# Side-chain swaps in a minibinder against a PadR family regulator

The target was a PadR family transcriptional regulator from a Gemmatimonadota bacterium.

Target sequence: MGEAVGRHKSLGELEHLLLLAVMRLGEEAYGVTLRREIEARTGRPVSLGSIYPTLDRLEAIGYVSSRMSDPTGERGGRRRRTYRLEPAGEAAVRRARDMLEAMWEGFEPERAGEEGAS

Starting binder sequence: MESVQSLIEKAYKKMDKVLDKFMSSEDVDIDEIVALMKELKELIKKLSKKSNSGDAKPVSTLKDAFDEFYDFILDSASSSSSAELLRSVLS

Computed backbone of the complex, before any changes:
């Protein structure tokens, strides 16, 4: 009873990182904090111009949902669109992780880089 | 004449530039930040006048992003004088 691997939509690198960042940040998941979280953890510079349209796409396909937090202005009048991971988004992340783990199984490469410069 | 998409991209680039300055350990030139914030305000105003129904979602997303970014920058200001200068951009 095998599932057809590769028939599911694959996640782009930023999509994968964003879904994980949403899951990690919980109630604090909005664009600026997502940018900060990804850059701090991975060193990968990420732009708001990539993050926000990607979040719109992920919401449109049901991988995340959003709401305006604290719309009554309870303290300071801050309004943030925060994101939550939906079950479909979690499933997509698990599939992507499982694929990568299969390729990493039993393999620990040494530091890459300067040794091969020609 | 720049497209709506090009103007949106410019606005996000300016927000990124401001964020990068605050995340670096270098001294922040508050006058430069205020100038960038004023340019952002003008870009968003221009987008509001130029956009049509087909552009409404990405423009709305940018406006929400700008509000969150502005609040983040204001919270990141280290002194009351920097905060007052930043606040003057939108008041």
């Amino acid at each position: 009873m095998g599932e057809a691997v590769g028939r599911h939509k694959s996640l782009g690198e930023l999509e994968h990182l964003l879904l994980l960042a949403v899951m990690r940040l919980g109630e604090e998941a909005y664009g600026v904090t997502l940018r900060r979280e990804i850059e701090a953890r991975t060193g990968r510079p990420v732009s708001l111009g990539s993050i926000y349209p990607t979040l719109d796409r992920l919401e449109a396909i049901g991988y995340v949902s959003s709401r305006m937090s604290d719309p009554t202005g309870e303290r300071g009048g801050r309004r943030r669109r925060t994101y939550r991971l939906e079950p479909a988004g979690e499933a997509a992340v698990r599939r992507a992780r499982d694929m990568l783990e299969a390729m990493w199984e039993g393999f620990e490469p040494e530091r890459a880089g300067e040794e091969g410069a020609s | 004449m720049e497209s709506v998409q090009s103007l949106i991209e410019k606005a996000y680039k300016k927000m990124d530039k401001v964020l990068d300055k605050f995340m670096s350990s270098e001294d922040v030139d508050i006058d430069e930040i205020v100038a960038l914030m004023k340019e952002l305000k003008e870009l968003i105003k221009k987008l509001s006048k130029k956009s049509n129904s087909g552009d409404a979602k990405p423009v709305s997303t940018l406006k929400d992003a700008f509000d969150e970014f502005y609040d983040f920058i204001l919270d990141s200001a280290s002194s009351s004088s920097s905060a007052e200068l930043l606040r003057s951009v939108l008041s």

All structures and binding effects described here were predicted by computation, and none should be taken as an experimental result.

## Helix 1 and the Leu48–Tyr52 patch

The first mutant combined Y12K, D16N, M23S and E68M. In binder helix 1, Tyr12 had rested on target Leu48, Gly49 and Tyr52, Asp16 had paired with Arg35 and hydrogen-bonded to the Leu48 backbone, and Met23 had grazed Arg35 and Arg36. Glu68, in helix 3, had hydrogen-bonded to target Tyr52 and the Arg81 backbone. Binding was expected to be far weaker than for the starting design, the current lead. No reliable complex emerged, and no single swap could be blamed.

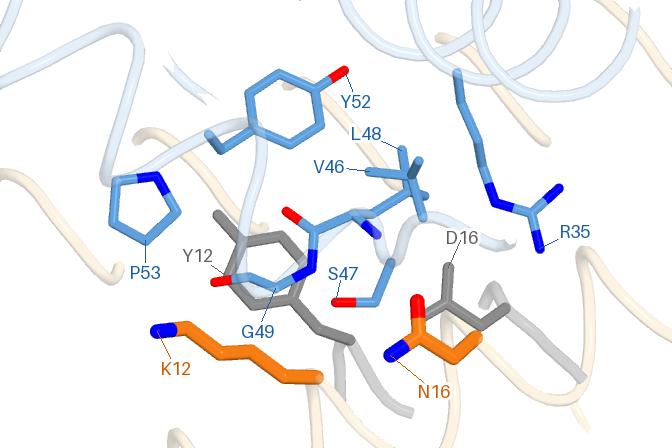
D16N and Y12K laid onto the earlier pose near target Arg35, Leu48 and Tyr52, with old side chains gray, new ones orange and target residues blue. In every panel, a dashed line is a polar contact in that particular model; only those that persist from model to model count as bonds in the text.

D16S shortened the partner of target Arg35, while F72L removed a helix 3 ring from target Val32. The pair was predicted to hinder binding severely. The placement became uncertain, perhaps because both side chains had lost reach.

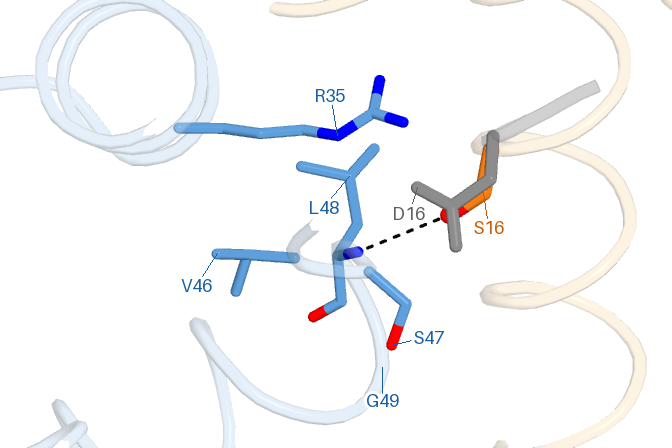
D16S beside target Arg35, Ser47 and Leu48.

Y12E replaced the ring covering target Leu48, Gly49 and Tyr52, and F72Y added a hydroxyl to the ring on Val32. With these swaps, binding would probably be badly compromised. No dependable pose was found; a carboxylate plausibly suited the uncharged Leu48 patch poorly.

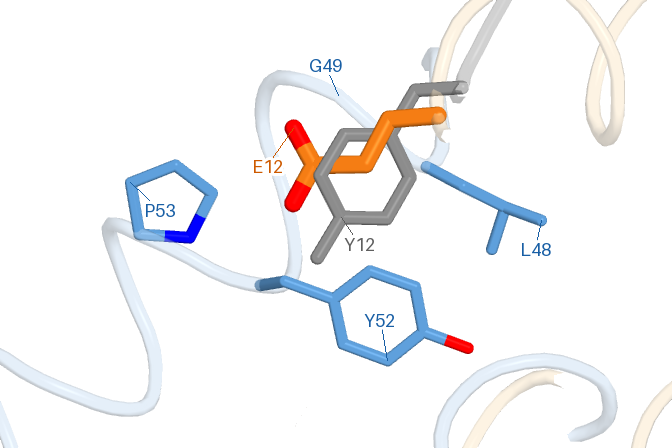
Y12E beside target Leu48, Gly49 and Tyr52.

Y12H put a smaller ring on that patch, and D71E lengthened a helix 3 residue that brushed target Arg78. This form performed far worse than the current lead in prediction. Its position was unresolved, suggesting that histidine could not supply tyrosine's broad packing surface.

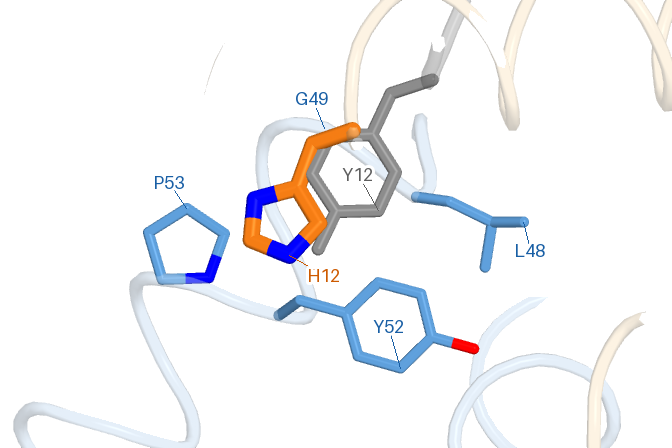
Y12H beside target Leu48, Gly49 and Tyr52.

## Contacts around Tyr52 and Arg35

D64E, A65V, E68Q and D71S all lay in helix 3. Asp64 had paired with target Arg81, Ala65 and Glu68 had met Tyr52, and Asp71 had skimmed Arg78. The mutant was computed to bind far more weakly than the current lead. It lacked a credible pose, possibly through crowding at Tyr52 or loss of negative charge near the target's arginines.

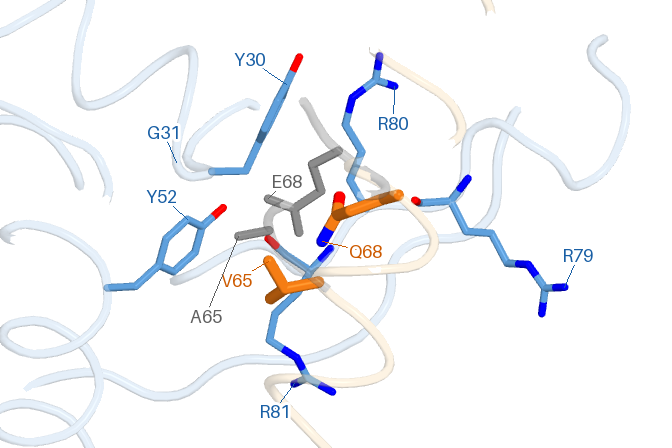
E68Q and A65V near target Tyr30, Tyr52 and Arg81.

D20E extended a helix 1 acid that paired with target Arg35 near Glu39, and A65S added a hydroxyl against Tyr52. The result was a worse predicted binder than the current lead. Both residues kept their main partners and binder Phe69 reached target Leu48, but Glu68 lost its bond to the Arg81 backbone. A polar serine may have fitted the Tyr52 ring less well.

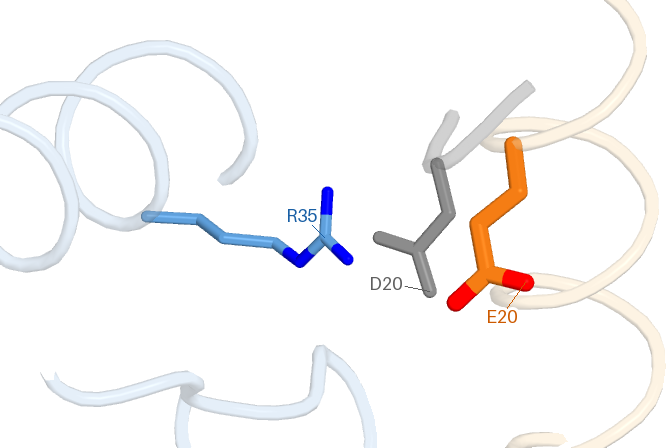
D20E beside target Arg35.

Y12V and D71V placed valines at the contact with target Leu48, Gly49 and Tyr52 and at the marginal contact with Arg78. Expected binding fell far below that of the current lead. Val12 retained Leu48 and Gly49 but missed Tyr52, Val71 made only glancing contact, and binder Glu68 lost its bonds to target Tyr52 and Arg81. The large ring at position 12 had probably helped seat both helices.

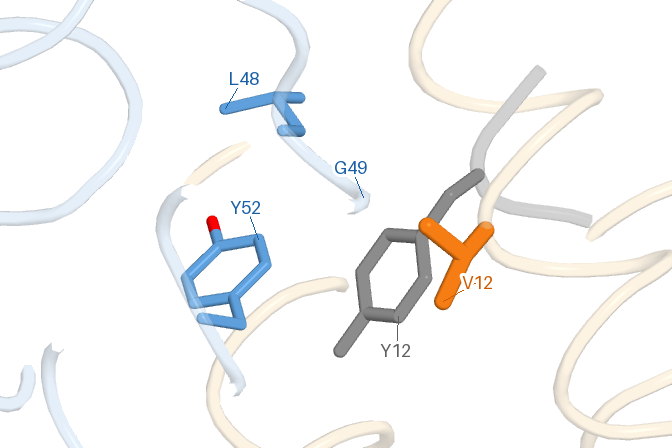
Y12V beside target Leu48, Gly49 and Tyr52.

## Position 16 and the Ser47–Leu48 backbone

D16E lengthened the acid linking target Arg35 to the Leu48 backbone, and F72L again replaced the ring on Val32. Together they hindered modelled binding. Glu16 kept the salt bridge but lost the backbone bond, binder Leu19 left target Arg35 and Leu48, and Leu72 scarcely reached Val32. Looser packing at both sites was a likely cause.

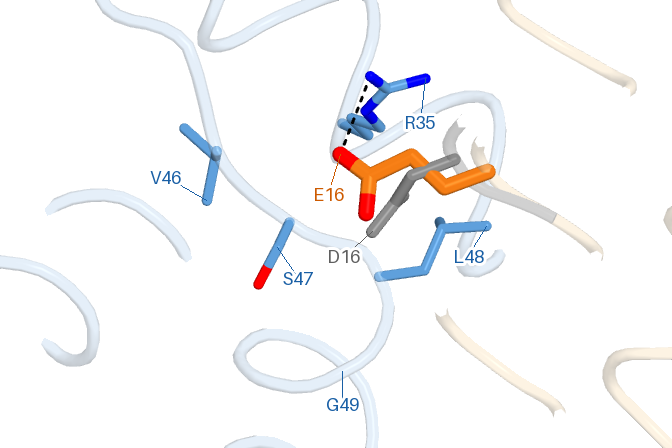
D16E near target Arg35, Ser47 and Leu48.

D16E was next paired with F69L, at a helix 3 residue that had only grazed target Val32. Binding would probably be about unchanged, so the current lead stayed. Here Glu16 kept the Leu48 backbone bond and lost the salt bridge. Leu69 made no lasting contact and Leu19 again disengaged, but helix 3 gained contacts with target Arg75 and Arg78, which may have compensated.

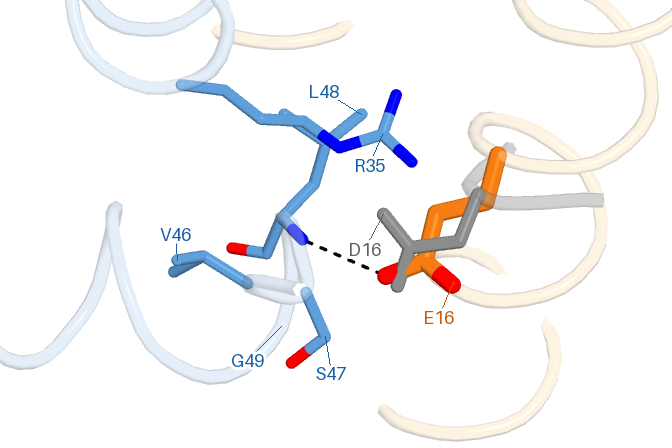
D16E beside target Arg35 and the Val46–Gly49 segment.

Y12V, D16M, L19I and F69A altered the binder residues around target Leu48 and Arg35, along with the light contact on Val32. This form was predicted to perform far worse than the current lead. No trustworthy complex formed, consistent with losing the ring at 12 and the hydrogen-bond acceptor at 16 together.

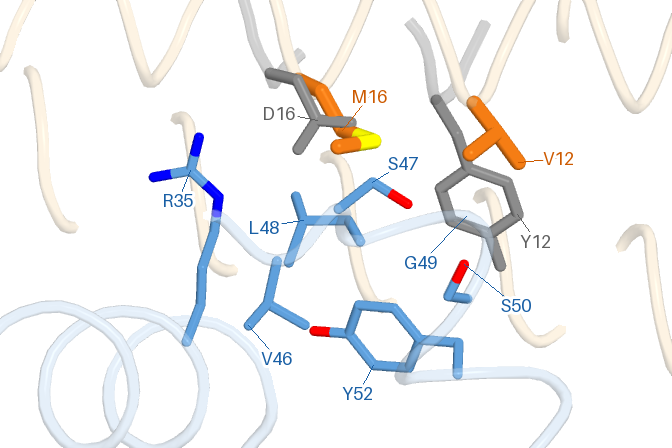
D16M and Y12V laid onto the earlier pose near target Arg35, Leu48 and Tyr52.

## Position 68 between Tyr30 and Tyr52

In helix 3, K57H replaced the salt-bridge partner of target Asp56, and E68F replaced the acid bonded to Tyr52 and the Arg81 backbone. The mutant was computed to bind more weakly than the current lead. His57 bonded to target Glu59 instead, and Phe68 lay against Tyr30, Val32 and Arg80. The added packing apparently did not repay the lost polar contacts.

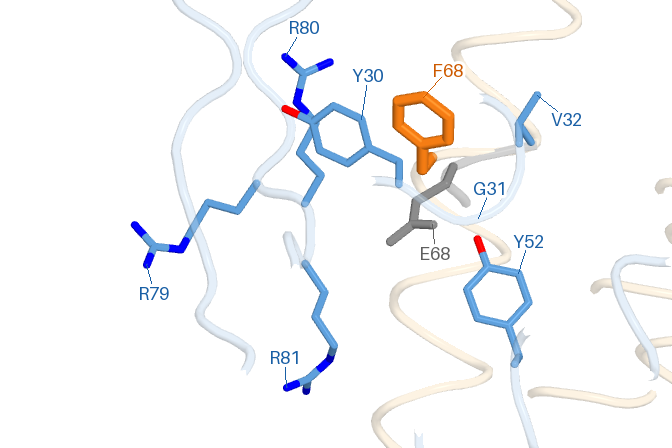
E68F among target Tyr30, Val32, Tyr52 and Arg80.

S25P changed a binder loop residue with no persistent target contact, and E68D shortened the acid bonded to target Tyr52. This mutant was a better predicted binder and became the current lead, carrying both swaps forward. Asp68 kept the Tyr52 bond and nestled against Tyr30 and Tyr52, while binder Phe72 gained target Arg36. The shorter acid may have allowed a closer fit, although proline could also have stiffened the loop.

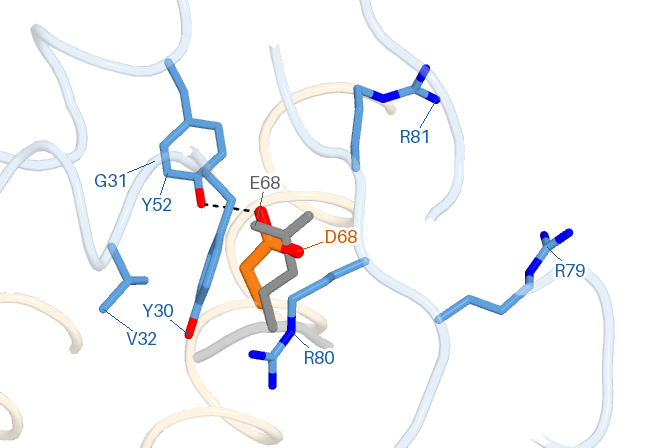
E68D among target Tyr30, Tyr52 and Arg81.

Q5M, S53E and A56K changed binder positions without lasting target contacts, while D68F removed the acid bonded to Tyr52. Binding was expected to be far weaker than the current lead's. Phe68 again settled on target Tyr30, Val32 and Arg80 without the Tyr52 bond, and binder Phe72 lost Arg36. This pointed to a preference for an acid at 68, though the other swaps may have acted indirectly.

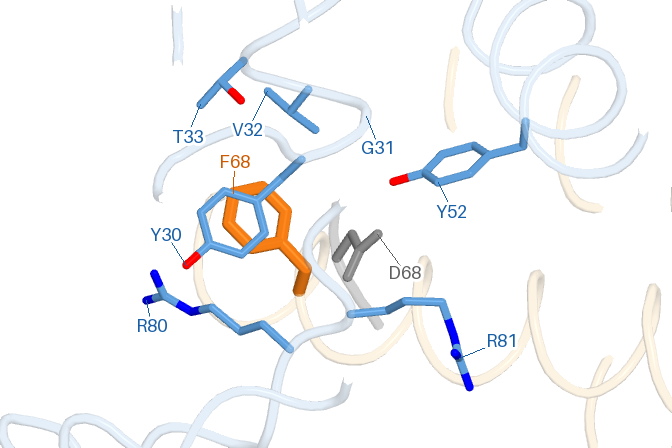
D68F among target Tyr30, Val32, Tyr52 and Arg80.

## Helix 3 and the arginine-rich loop

D64F, D71S, F72Y and L90F were combined. Asp64 and Asp71 had formed salt bridges with target Arg81 and Arg78, Phe72 had covered Val32 and Arg36, and Leu90, in helix 4, had brushed Arg78. The set helped predicted binding, and all four swaps passed into the current lead. Phe64 packed against target Met68 and Arg81, and Ser71 bonded to the Arg78 backbone. Tyr72 spread over Tyr30, Val32 and Thr33 and hydrogen-bonded to Arg36, while Phe90 stayed peripheral. Broader packing and new hydrogen bonds seemingly outweighed the lost salt bridges.

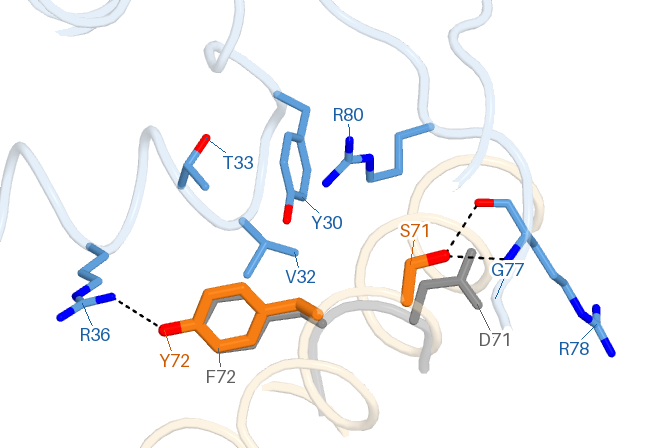
F72Y and D71S near target Tyr30, Val32, Arg36 and Arg78.

F64D and Y72F reversed the swaps facing target Arg81 and Val32, while S78K and S80E replaced binder serines that grazed Arg75. Binding would probably be largely unaffected, and the current lead was retained. Asp64 regained its salt bridge, Phe72 covered Val32 and Arg36, Lys78 stayed marginal, and Glu80 paired with target Arg75. Either the reversals cost little or the new ion pair offset them.

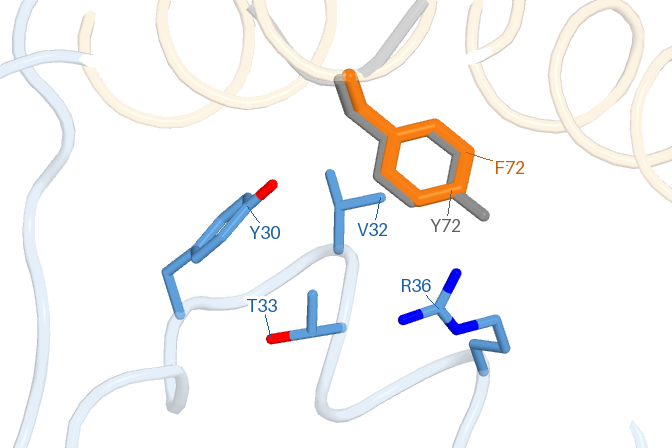
Y72F near target Tyr30, Val32, Thr33 and Arg36.

Y12R, T61E, S71L and L74N came next. Tyr12 had covered the target's Leu48 patch, Thr61 had touched Tyr52 and bonded to Asp56, Ser71 had held the Arg78 backbone, and the Leu74 backbone had bonded to Arg75. This form performed far worse than the current lead in prediction. No pose was convincing; likely liabilities included the missing tyrosine and an acid facing target Asp56.

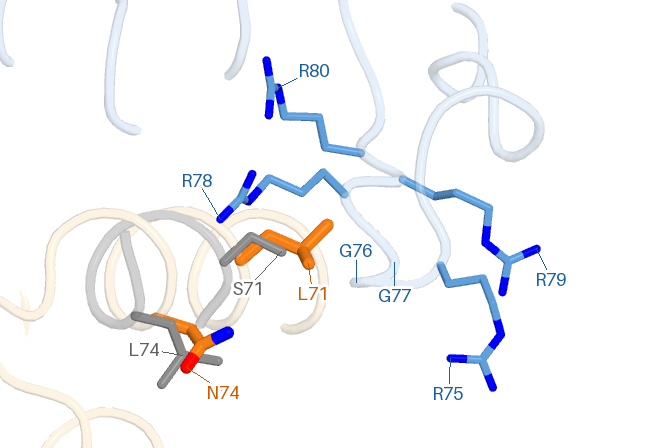
S71L and L74N along the target's Arg75–Arg80 segment.

Y72R replaced the ring spanning target Tyr30, Val32, Thr33 and Arg36, and A77K changed a loop residue whose backbone bonded to Arg75. The mutant was computed to bind more weakly than the current lead. Arg72 kept Val32 but brought positive charge close to target Arg36. Lys77 disengaged, and binder Phe66, Ser71 and Leu74 lost contacts with the target loop, plausibly through electrostatic repulsion.

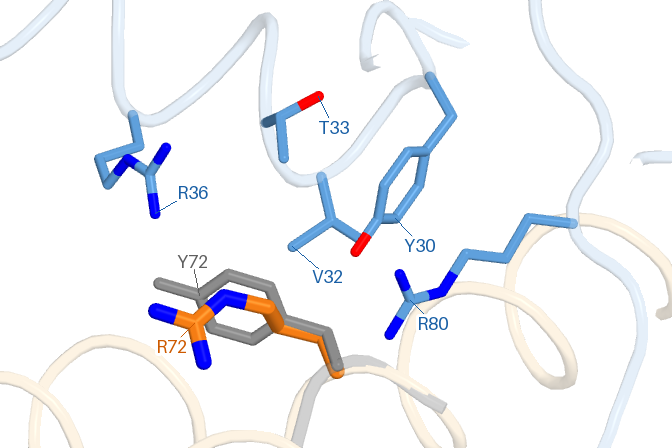
Y72R near target Val32, Arg36 and Arg80.

## The complex as a whole

The best design carried S25P, D64F, E68D, D71S, F72Y and L90F. It was predicted to bind far better than the starting design, with a confidently modelled interface.

Final binder sequence: MESVQSLIEKAYKKMDKVLDKFMSPEDVDIDEIVALMKELKELIKKLSKKSNSGDAKPVSTLKFAFDDFYSYILDSASSSSSAELLRSVFS

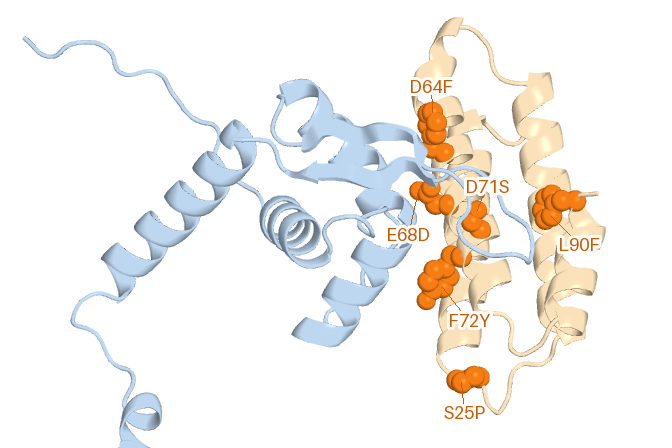
The whole final complex, with the target pale blue, the binder pale orange and side chains that differ from the start as orange spheres.

The predictions favored keeping Tyr12 over target Leu48, Gly49 and Tyr52, and acids at binder positions 16 and 20 near Arg35, with Asp16 also engaging the Leu48 backbone. In helix 3 they favored Thr61 and a small Ala65 against target Tyr52, Asp68 hydrogen-bonded to it, and tyrosine or phenylalanine at 72 over Val32 and Arg36. Position 64 accepted phenylalanine or aspartate against target Arg81, and Ser71 suited the Arg78 backbone.

Because swaps were always combined, individual preferences remain inferences. On that basis, the predictions argued against smaller or charged residues at 12, non-acidic residues at 16 or 68, leucine at 72, and positive charge at 72 facing target Arg36.